Biochemist: The target is a bacterial alpha/beta fold hydrolase: MARPSLRRLSLALLPLLLGACALKTVDITEDQFLRGRKSDWVSDRITRSNLELALPDLPGQSLKGWRLNHPAPKATLIYFYGGGNNLWDNARLMHELAQKLEVDVVSFDVRGTGASGGQTRFETMRADALRIYDQQRKPGQPTLVLGYSLGSVAAVHLAANRPVEGLMVAAGISSFEEARGHFDKLVPWYAKPFVELKFDPAFLQRPQPVDEMPKVQAPTLVMHGEADETLPVQCGDSLAQASKAGWKRYLRIPAKGHGNLPLVSGEGLEALRALVAEAGQRTATVAGR

The starting minibinder is: SAEEAFRRFAEEMLAMLRRQFPDFTFRIDDDGAVVREGSPNAGKPPLVVFYDKSGRLIASILL

Computed backbone of the complex, before any changes:
């Protein structure tokens, strides 16, 4: 039975899924995909629960996600990964975050990726972030939010619109307008007669992360690589400058790019541990009142 | 030529993606497009894409 994918008839746009030939993905078996990664993220102490979140606007479809369970969690960390990713791409990172920060880690495949239904849109990414928080928060426990790259759209929106106890943005988007100026420069002169840059105009819809960052009262950590060729470090500068959090840290990291920030090592891990500690203190203070 | 420009651009984009995402594997396929390997769901969403004038995707930027 053809479900929403057929009804989306994005299929009338199937030639317009033009990219079927040009957007080729290499399908690999589950075994090939899991080969090295499975051994790297298995732990006797960290277990995995499969999650499902019904989509009220798409009956019969859901988001699929994971909760990595630490035996004595200090918090719940809701993680929003970057574009072109899925949960399996992030399995090792999520496991290391759970282990090294002593937290549960929650993440869902974005609409239209991995096992999740629907189509990827900024509007639904923001709305779904709120739904994920509402389903996965645990009363009496701190909630932290981490957004990587495109995931910063969801993470900042969530932190601006729900009572969270910490926000981290890594290699984040300040606004599509700021990032767009950089993208235009990626087409070299010899290719310009033959190549066009196309984007979905929905990327320009407000609010952008820089618009909502001032509303985030939670302790806030921003991290960005100075060698980032995908999202220029000025995006991190703009996000850090926009933050009005009483506890704010900005790690501007020399010689790191877009996909190699040290989230679970060195200075980055130390900063994340400080964020978790600050979240715990904030929760205890509110509870004592 | 167009073909030479596309090939050169794809190679430069491949090099950039490898620098930026050392944990991912990329290659140029038989049609000359830059593709990411190792994910059954890779390529969704390509939020910024580069097309030739005929509408063929030649590269995308991962965010």
């Amino acid at each position: 039975m053809a479900r929403p994918s057929l009804r989306r008839l994005s299929l009338a746009l199937l030639p317009l899924l033009l990219g079927a030939c040009a957007l080729k993905t290499v399908d690999i078996t589950e075994d090939q995909f899991l080969r090295g990664r499975k051994s790297d993220w298995v732990s006797d102490r960290i277990t995995r629960s499969n999650l499902e979140l019904a989509l009220p606007d798409l009956p019969g479809q859901s988001l699929k996600g994971w909760r990595l369970n630490h035996p004595a969690p200090k918090a719940t960390l809701i993680y929003f990964y970057g574009g072109g990713n899925n949960l399996w791409d992030n399995a090792r990172l999520m496991h290391e975050l759970a282990q090294k920060l002593e937290v549960d880690v929650v993440s869902f495949d974005v609409r239209g990726t991995g096992a999740s239904g629907g189509q990827t849109r900024f509007e639904t990414m923001r709305a779904d972030a709120l739904r994920i928080y509402d389903q996965q928060r645990k009363p009496g426990q701190p909630t932290l939010v981490l957004g990587y790259s495109l995931g910063s759209v969801a993470a900042v929106h969530l932190a601006a619109n729900r009572p969270v106890e910490g926000l981290m943005v890594a290699a984040g988007i300040s606004s599509f307008e700021e990032a767009r100026g950089h993208f235009d420069k990626l087409v070299p002169w010899y290719a310009k007669p033959f190549v066009e840059l196309k984007f979905d105009p929905a990327f320009l819809q407000r609010p952008q992360p820089v618009d909502e960052m001032p509303k985030v009262q939670a302790p806030t950590l921003v991290m960005h690589g100075e060698a980032d060729e995908t999202l220029p470090v000025q995006c991190g500068d703009s996000l850090a400058q926009a933050s009005k959090a009483g506890w704010k840290r900005y790690l501007r990291i020399p010689a790191k790019g877009h996909g190699n920030l040290p989230l679970v090592s060195g200075e980055g891990l130390e900063a994340l541990r400080a964020l978790v500690a600050e979240a715990g203190q904030r929760t205890a203070t509110v509870a004592g009142r | 030529s167009a073909e030479e420009a596309f090939r050169r651009f794809a190679e430069e984009m491949l090099a950039m993606l490898r620098r930026q995402f050392p944990d991912f594997t990329f290659r140029i396929d038989d049609d000359g497009a830059v593709v990411r390997e190792g994910s059954p769901n890779a390529g969704k969403p390509p939020l910024v894409v580069f097309y030739d004038k005929s509408g063929r995707l030649i590269a995308s930027i991962l965010l």

Structural biologist: Every structure and every shift in binding here is a prediction, not a measurement.

Biochemist: Does the binder's L57V variant still hold onto the target as well as before?

Structural biologist: Yes, just as well by prediction, so the starting design remains the baseline. Neither leucine nor valine makes a steady target contact from this loop position, which probably explains the indifference.

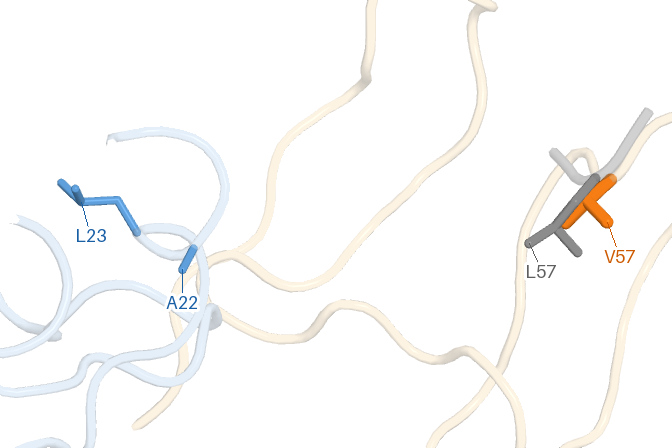
L57V near target A22 and L23, with the old side chain gray, the new one orange and target residues blue. Here and below, any dashes link polar atoms that lie close in one sampled model; some don't hold up in repeat predictions, and the text doesn't count them.

Biochemist: Does V35G undermine what the baseline already does well?

Structural biologist: Yes, predicted binding is far worse, so valine stays. V35, in the binder's second strand, has no steady target contact, yet the variant cannot be placed reliably. Valine favors strands while glycine is very flexible, so the binder's own fold may suffer.

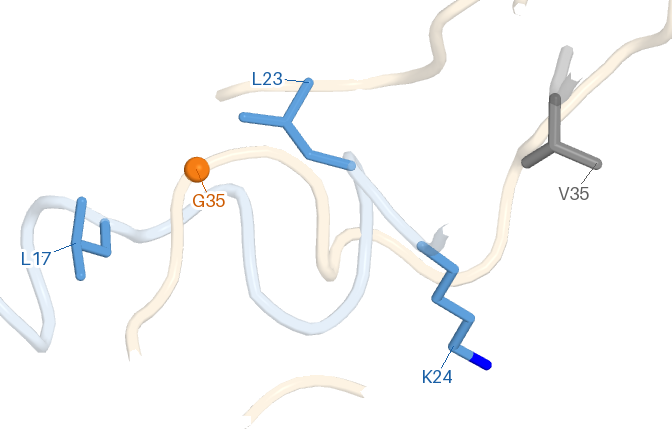
V35G laid onto the baseline pose, near target L17, L23 and K24.

Biochemist: Is binding better after S39D and V48G, or not?

Structural biologist: Better, the prediction says, and both enter the baseline. Loop position 39 goes from grazing target N86 and D89 to grazing G84. In the third strand, V48 rests against target F183, whereas glycine only brushes K198 and F199. The binder shifts, bringing its P40, K44 and L47 against target N86, G112 and F176, respectively. That new seating may be the benefit, but neither change can be credited alone.

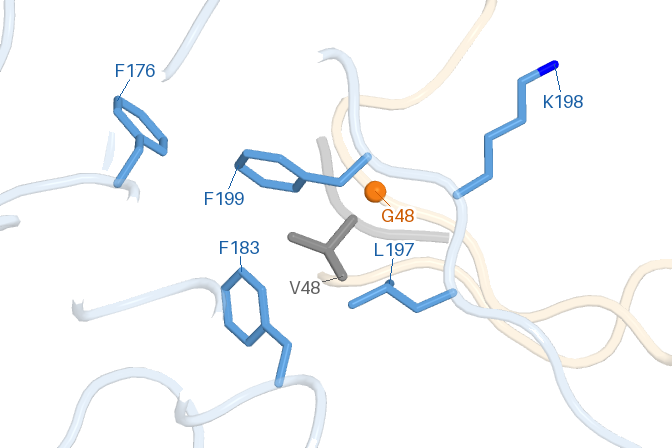
V48G with target F176, F183, L197, K198 and F199.

Biochemist: Does a variant with Q20F and Y51K hold on as well as before?

Structural biologist: No, it is predicted to hold far less well, and both are dropped. Q20, in the binder's first helix, hydrogen-bonds to target E229 and the backbones of A227, E229, H258 and G259. Binder Y51 pairs backbones with target E196 and lies against K198. The variant has no dependable placement. Phenylalanine cannot replace glutamine's side-chain hydrogen bonds, a plausible cause, though Y51K may contribute.

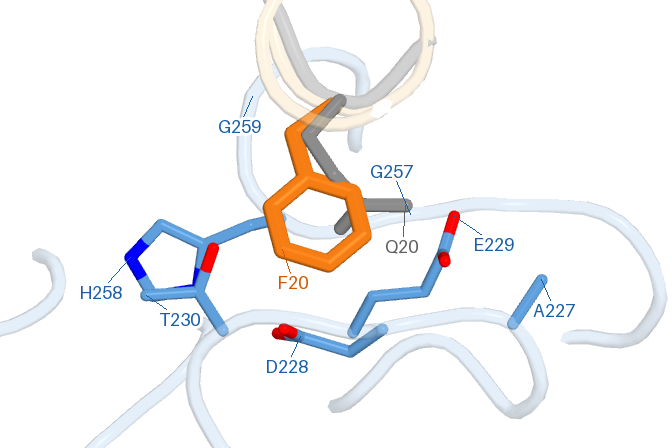
Q20F laid onto the baseline pose, near target A227 to T230 and G257 to G259.

Biochemist: Do A5F and R8L together undermine the baseline?

Structural biologist: Yes, severely in the prediction, so the pair is set aside. On the binder's helix, A5 sits against target F194 and R8 against target Y190. How the variant would dock is uncertain. A ring may not fit where alanine does, but this variant cannot separate the two changes.

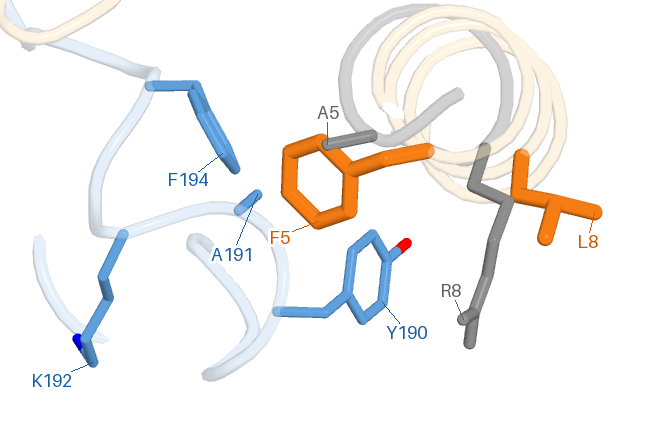
A5F and R8L laid onto the baseline pose, near target Y190, A191, K192 and F194.

Biochemist: Is binding better after F9W, or not?

Structural biologist: It's predicted to be worse, so F9 stays. This helix residue nestles among target V187, P188, A191 and V195. Tryptophan loses V195, the binder shifts, and its F50 loses target L186. Despite new contacts elsewhere, the larger ring seems to fit this hydrophobic patch less well.

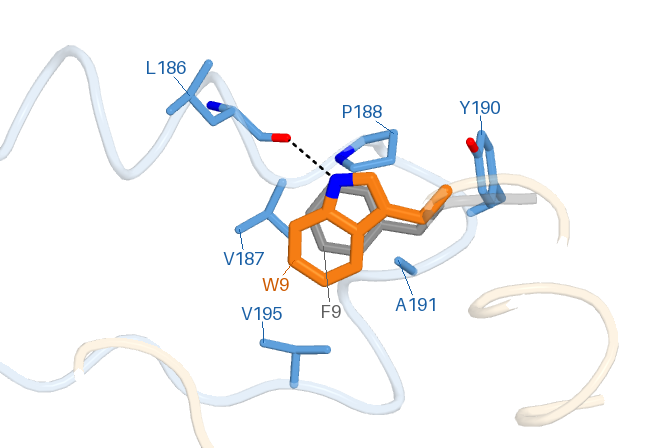
F9W with target L186, V187, P188, Y190, A191 and V195.

Biochemist: Does the D52S variant still hold on as well?

Structural biologist: Yes, and even better by prediction, making it the baseline. Aspartate in the third strand skims target F194 and V195, and serine skims only F194. Those contacts don't explain the gain, though removing a charge beside hydrophobic residues may help.

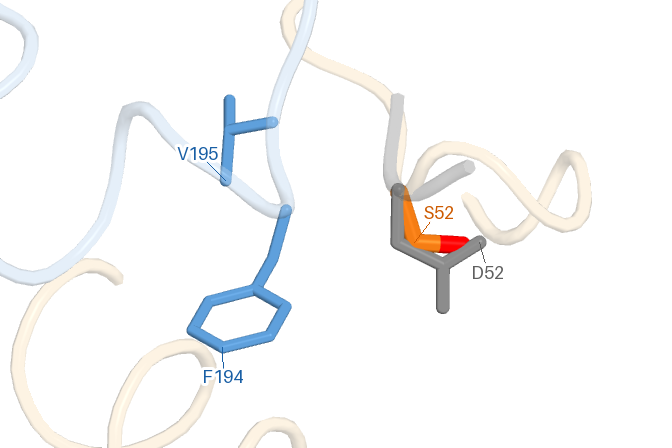
D52S beside target F194 and V195.

Biochemist: Does F50R undermine what the baseline does well?

Structural biologist: Yes, it weakens predicted binding, so F50 stays. From the third strand, its ring presses against target L186, V187, V195 and L197. Arginine trades these for packing and a backbone hydrogen bond with target K198, and the binder moves. A charged side chain probably suits that greasy surface poorly.

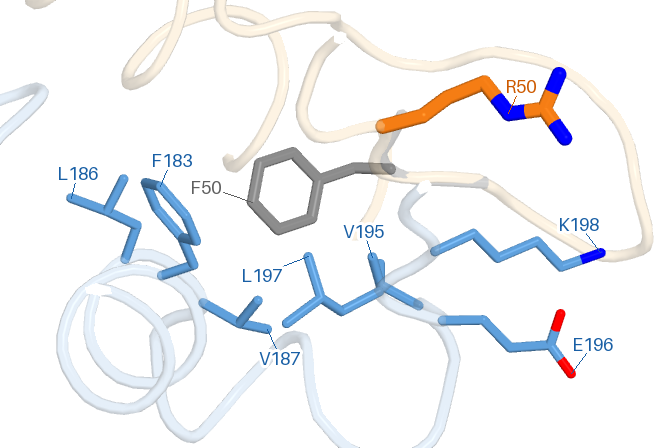
F50R with target F183, L186, V187 and V195 to K198.

Biochemist: Is binding better after L63I, or not?

Structural biologist: Not better; it's predicted to be about the same, and leucine stays. Both versions of the binder's last residue touch target F183 and L231 and hydrogen-bond through their backbone to S149 and L150. Isoleucine swaps a bond to target H258 for one to G83 and also meets T230. Either hydrophobic shape appears to serve.

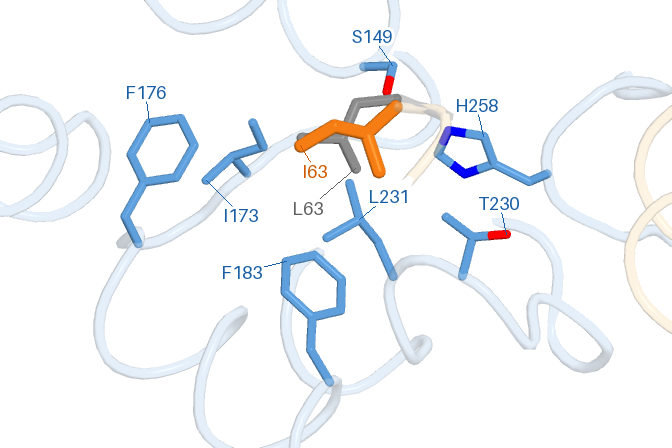
L63I with target S149, F183, T230, L231 and H258.

Biochemist: Does the F24T variant hold on as well as before?

Structural biologist: No, it is expected to hold less well, so F24 stays. This loop residue only grazes target N85, and threonine has no lasting contact. The binder shifts, and its L63 loses the hydrogen bond to target H258. So little direct contact suggests an indirect effect, perhaps on the binder's own packing.

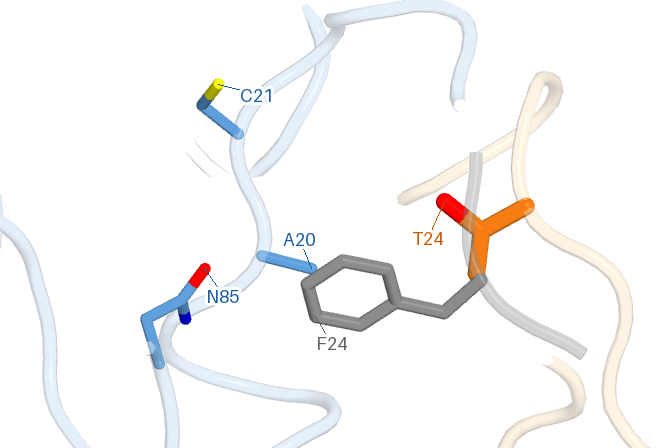
F24T near target A20, C21 and N85.

Biochemist: Does R36G undermine the baseline?

Structural biologist: Yes, predicted binding falls sharply, so R36 stays. From the second strand, arginine forms a salt bridge with target D89 and a hydrogen bond to the backbone of G84. Glycine makes neither and merely brushes target T25. As the pose moves, binder P40 and N41 also lose target N86 and N85. Arginine appears to anchor this region.

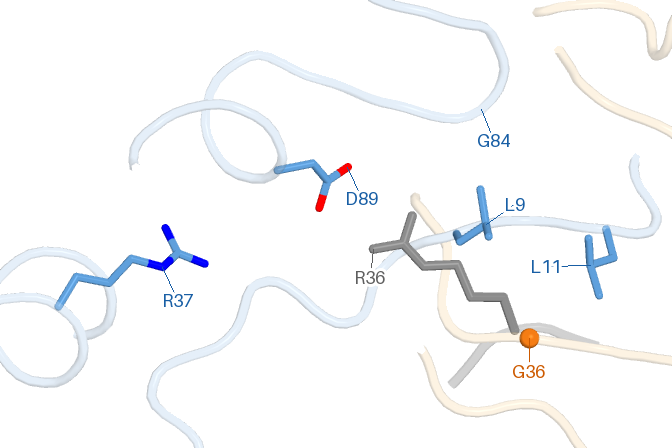
R36G with target L9, L11, R37, G84 and D89.

Biochemist: Is binding better after F6L, or not?

Structural biologist: Better, yes, as modelled, and it joins the baseline. On the helix, phenylalanine touches target F194 and V195, while leucine keeps only F194. Binder I58 also loses target V195, and binder L63 exchanges its bond to target H258 for one to G83. The contacts offer no clear explanation, though a smaller hydrophobic residue may settle more easily.

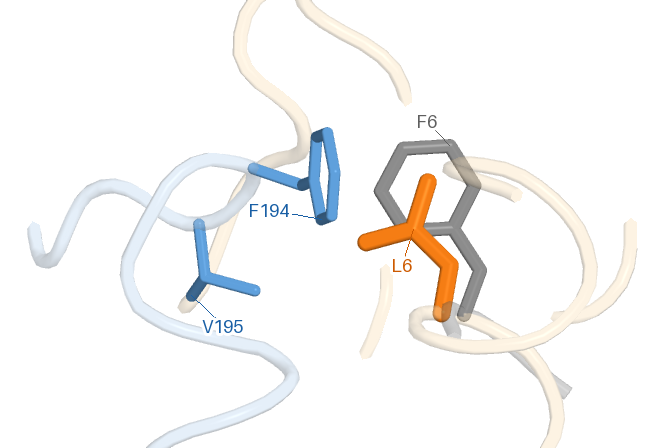
F6L beside target F194 and V195.

Biochemist: With R8L alone, does the binder still hold on as well?

Structural biologist: Yes, just as well in the prediction, and the baseline keeps R8. Both side chains lean on target Y190, so the charge seems dispensable. This points to A5F as the likely trouble in the earlier pair, although the baseline has since changed.

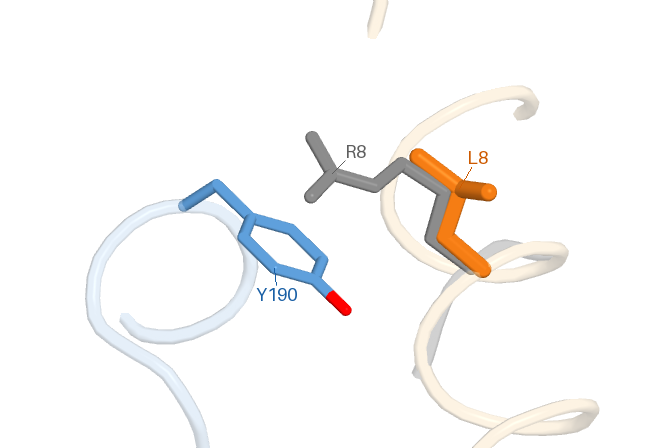
R8L beside target Y190.

Biochemist: Does V49A undermine what the baseline already does well?

Structural biologist: No, it is predicted to build on it and is carried forward. Either residue in this strand position pairs backbones with target K198. Elsewhere, binder N41 gains a hydrogen bond to the backbone of target G84, while binder K53 loses target P193. The benefit may therefore be indirect.

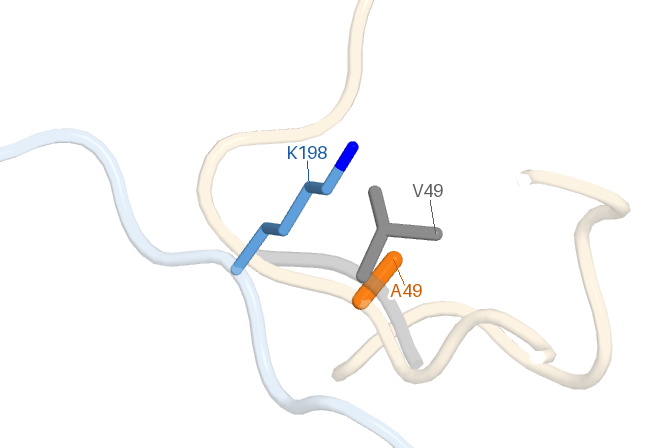
V49A beside target K198.

Biochemist: Is binding better after A2E and F21H, or not?

Structural biologist: Not better; computed binding is essentially unchanged, and neither is kept. Helix position 2 touches target F194 either way. In the loop, F21 lies against target H258 and G259, while histidine retains only G259. Binder N41 loses its bonds to target G84 and N85, though binder P40 gains contact with N85.

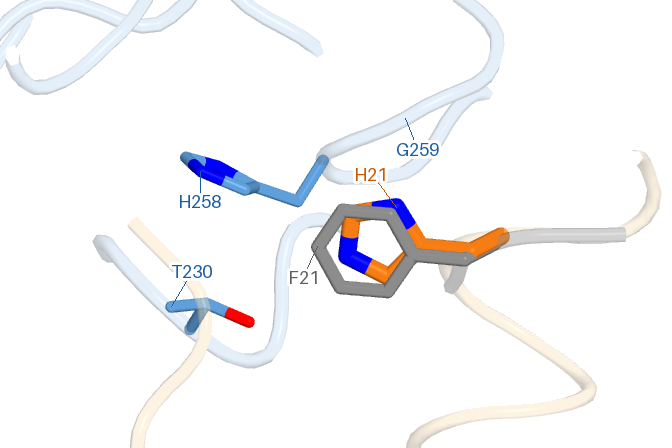
F21H with target T230, H258 and G259.

Biochemist: Does a variant with A2E and M16I hold on as well as before?

Structural biologist: Yes, about as well by prediction, so the baseline stands. Glutamate again meets target F194, and isoleucine on the helix rests against target E229 as methionine does. Preserving both contacts probably explains the tie.

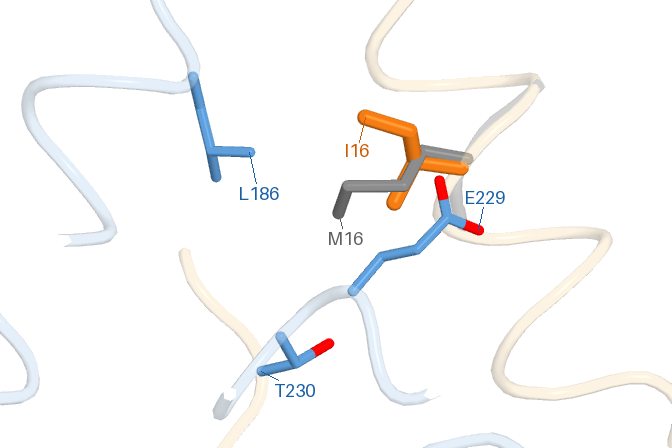
M16I with target L186, E229 and T230.

Biochemist: Does R8A undermine the baseline?

Structural biologist: No, it is predicted to keep pace, though it isn't adopted. Even alanine reaches target Y190, as arginine and leucine do, so this position seems to need neither length nor charge.

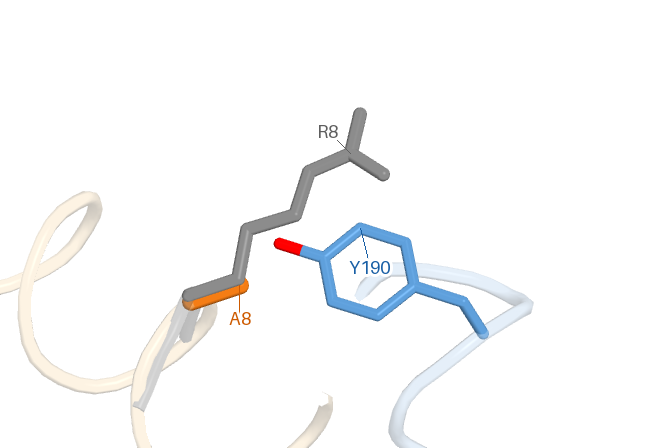
R8A beside target Y190.

Biochemist: Which design ranks highest overall?

Structural biologist: The one carrying F6L, S39D, V48G, V49A and D52S. It is predicted to bind far better than the start, with a confidently modelled interface: SAEEALRRFAEEMLAMLRRQFPDFTFRIDDDGAVVREGDPNAGKPPLGAFYSKSGRLIASILL

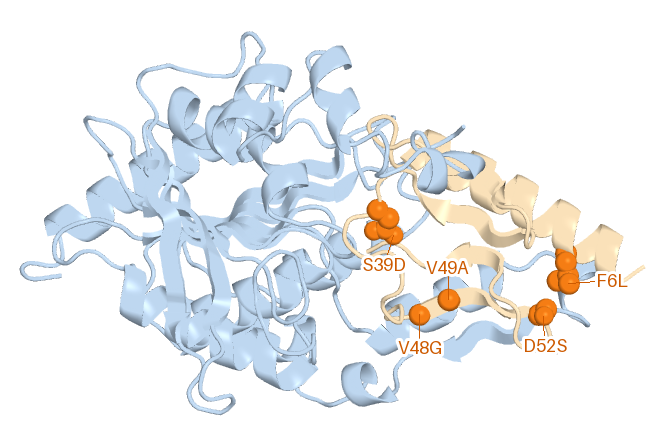
The whole final complex, with the target pale blue, the binder pale orange and side chains that differ from the start as orange spheres.

Biochemist: What does this target want from a binder?

Structural biologist: The predictions favor a hydrophobic center flanked by polar anchors. Binder F9 and F50 cover the target patch around V187 and V195, L47 meets target F176, F199 and F203, and leucine or isoleucine at 63 meets target F183 and L231. Glutamine at binder position 20 hydrogen-bonds into the target loops around E229 and H258, and arginine at 36 pairs with target D89.

Binder positions 49, 51 and 53 pair backbones with target K198, E196 and F194. Along that stretch, the predictions favor alanine at 49, serine at 52 and glycine at 48, the last seen only alongside S39D. On the helix, they prefer leucine to phenylalanine at 6 and probably a small residue at 5, while 2, 8 and 16 tolerate the changes tried.

They argue against tryptophan at binder position 9, arginine at 50, glycine at 36, and Q20F combined with Y51K. They also favor keeping binder F24 and V35, which hardly meet the target but may hold the binder in shape.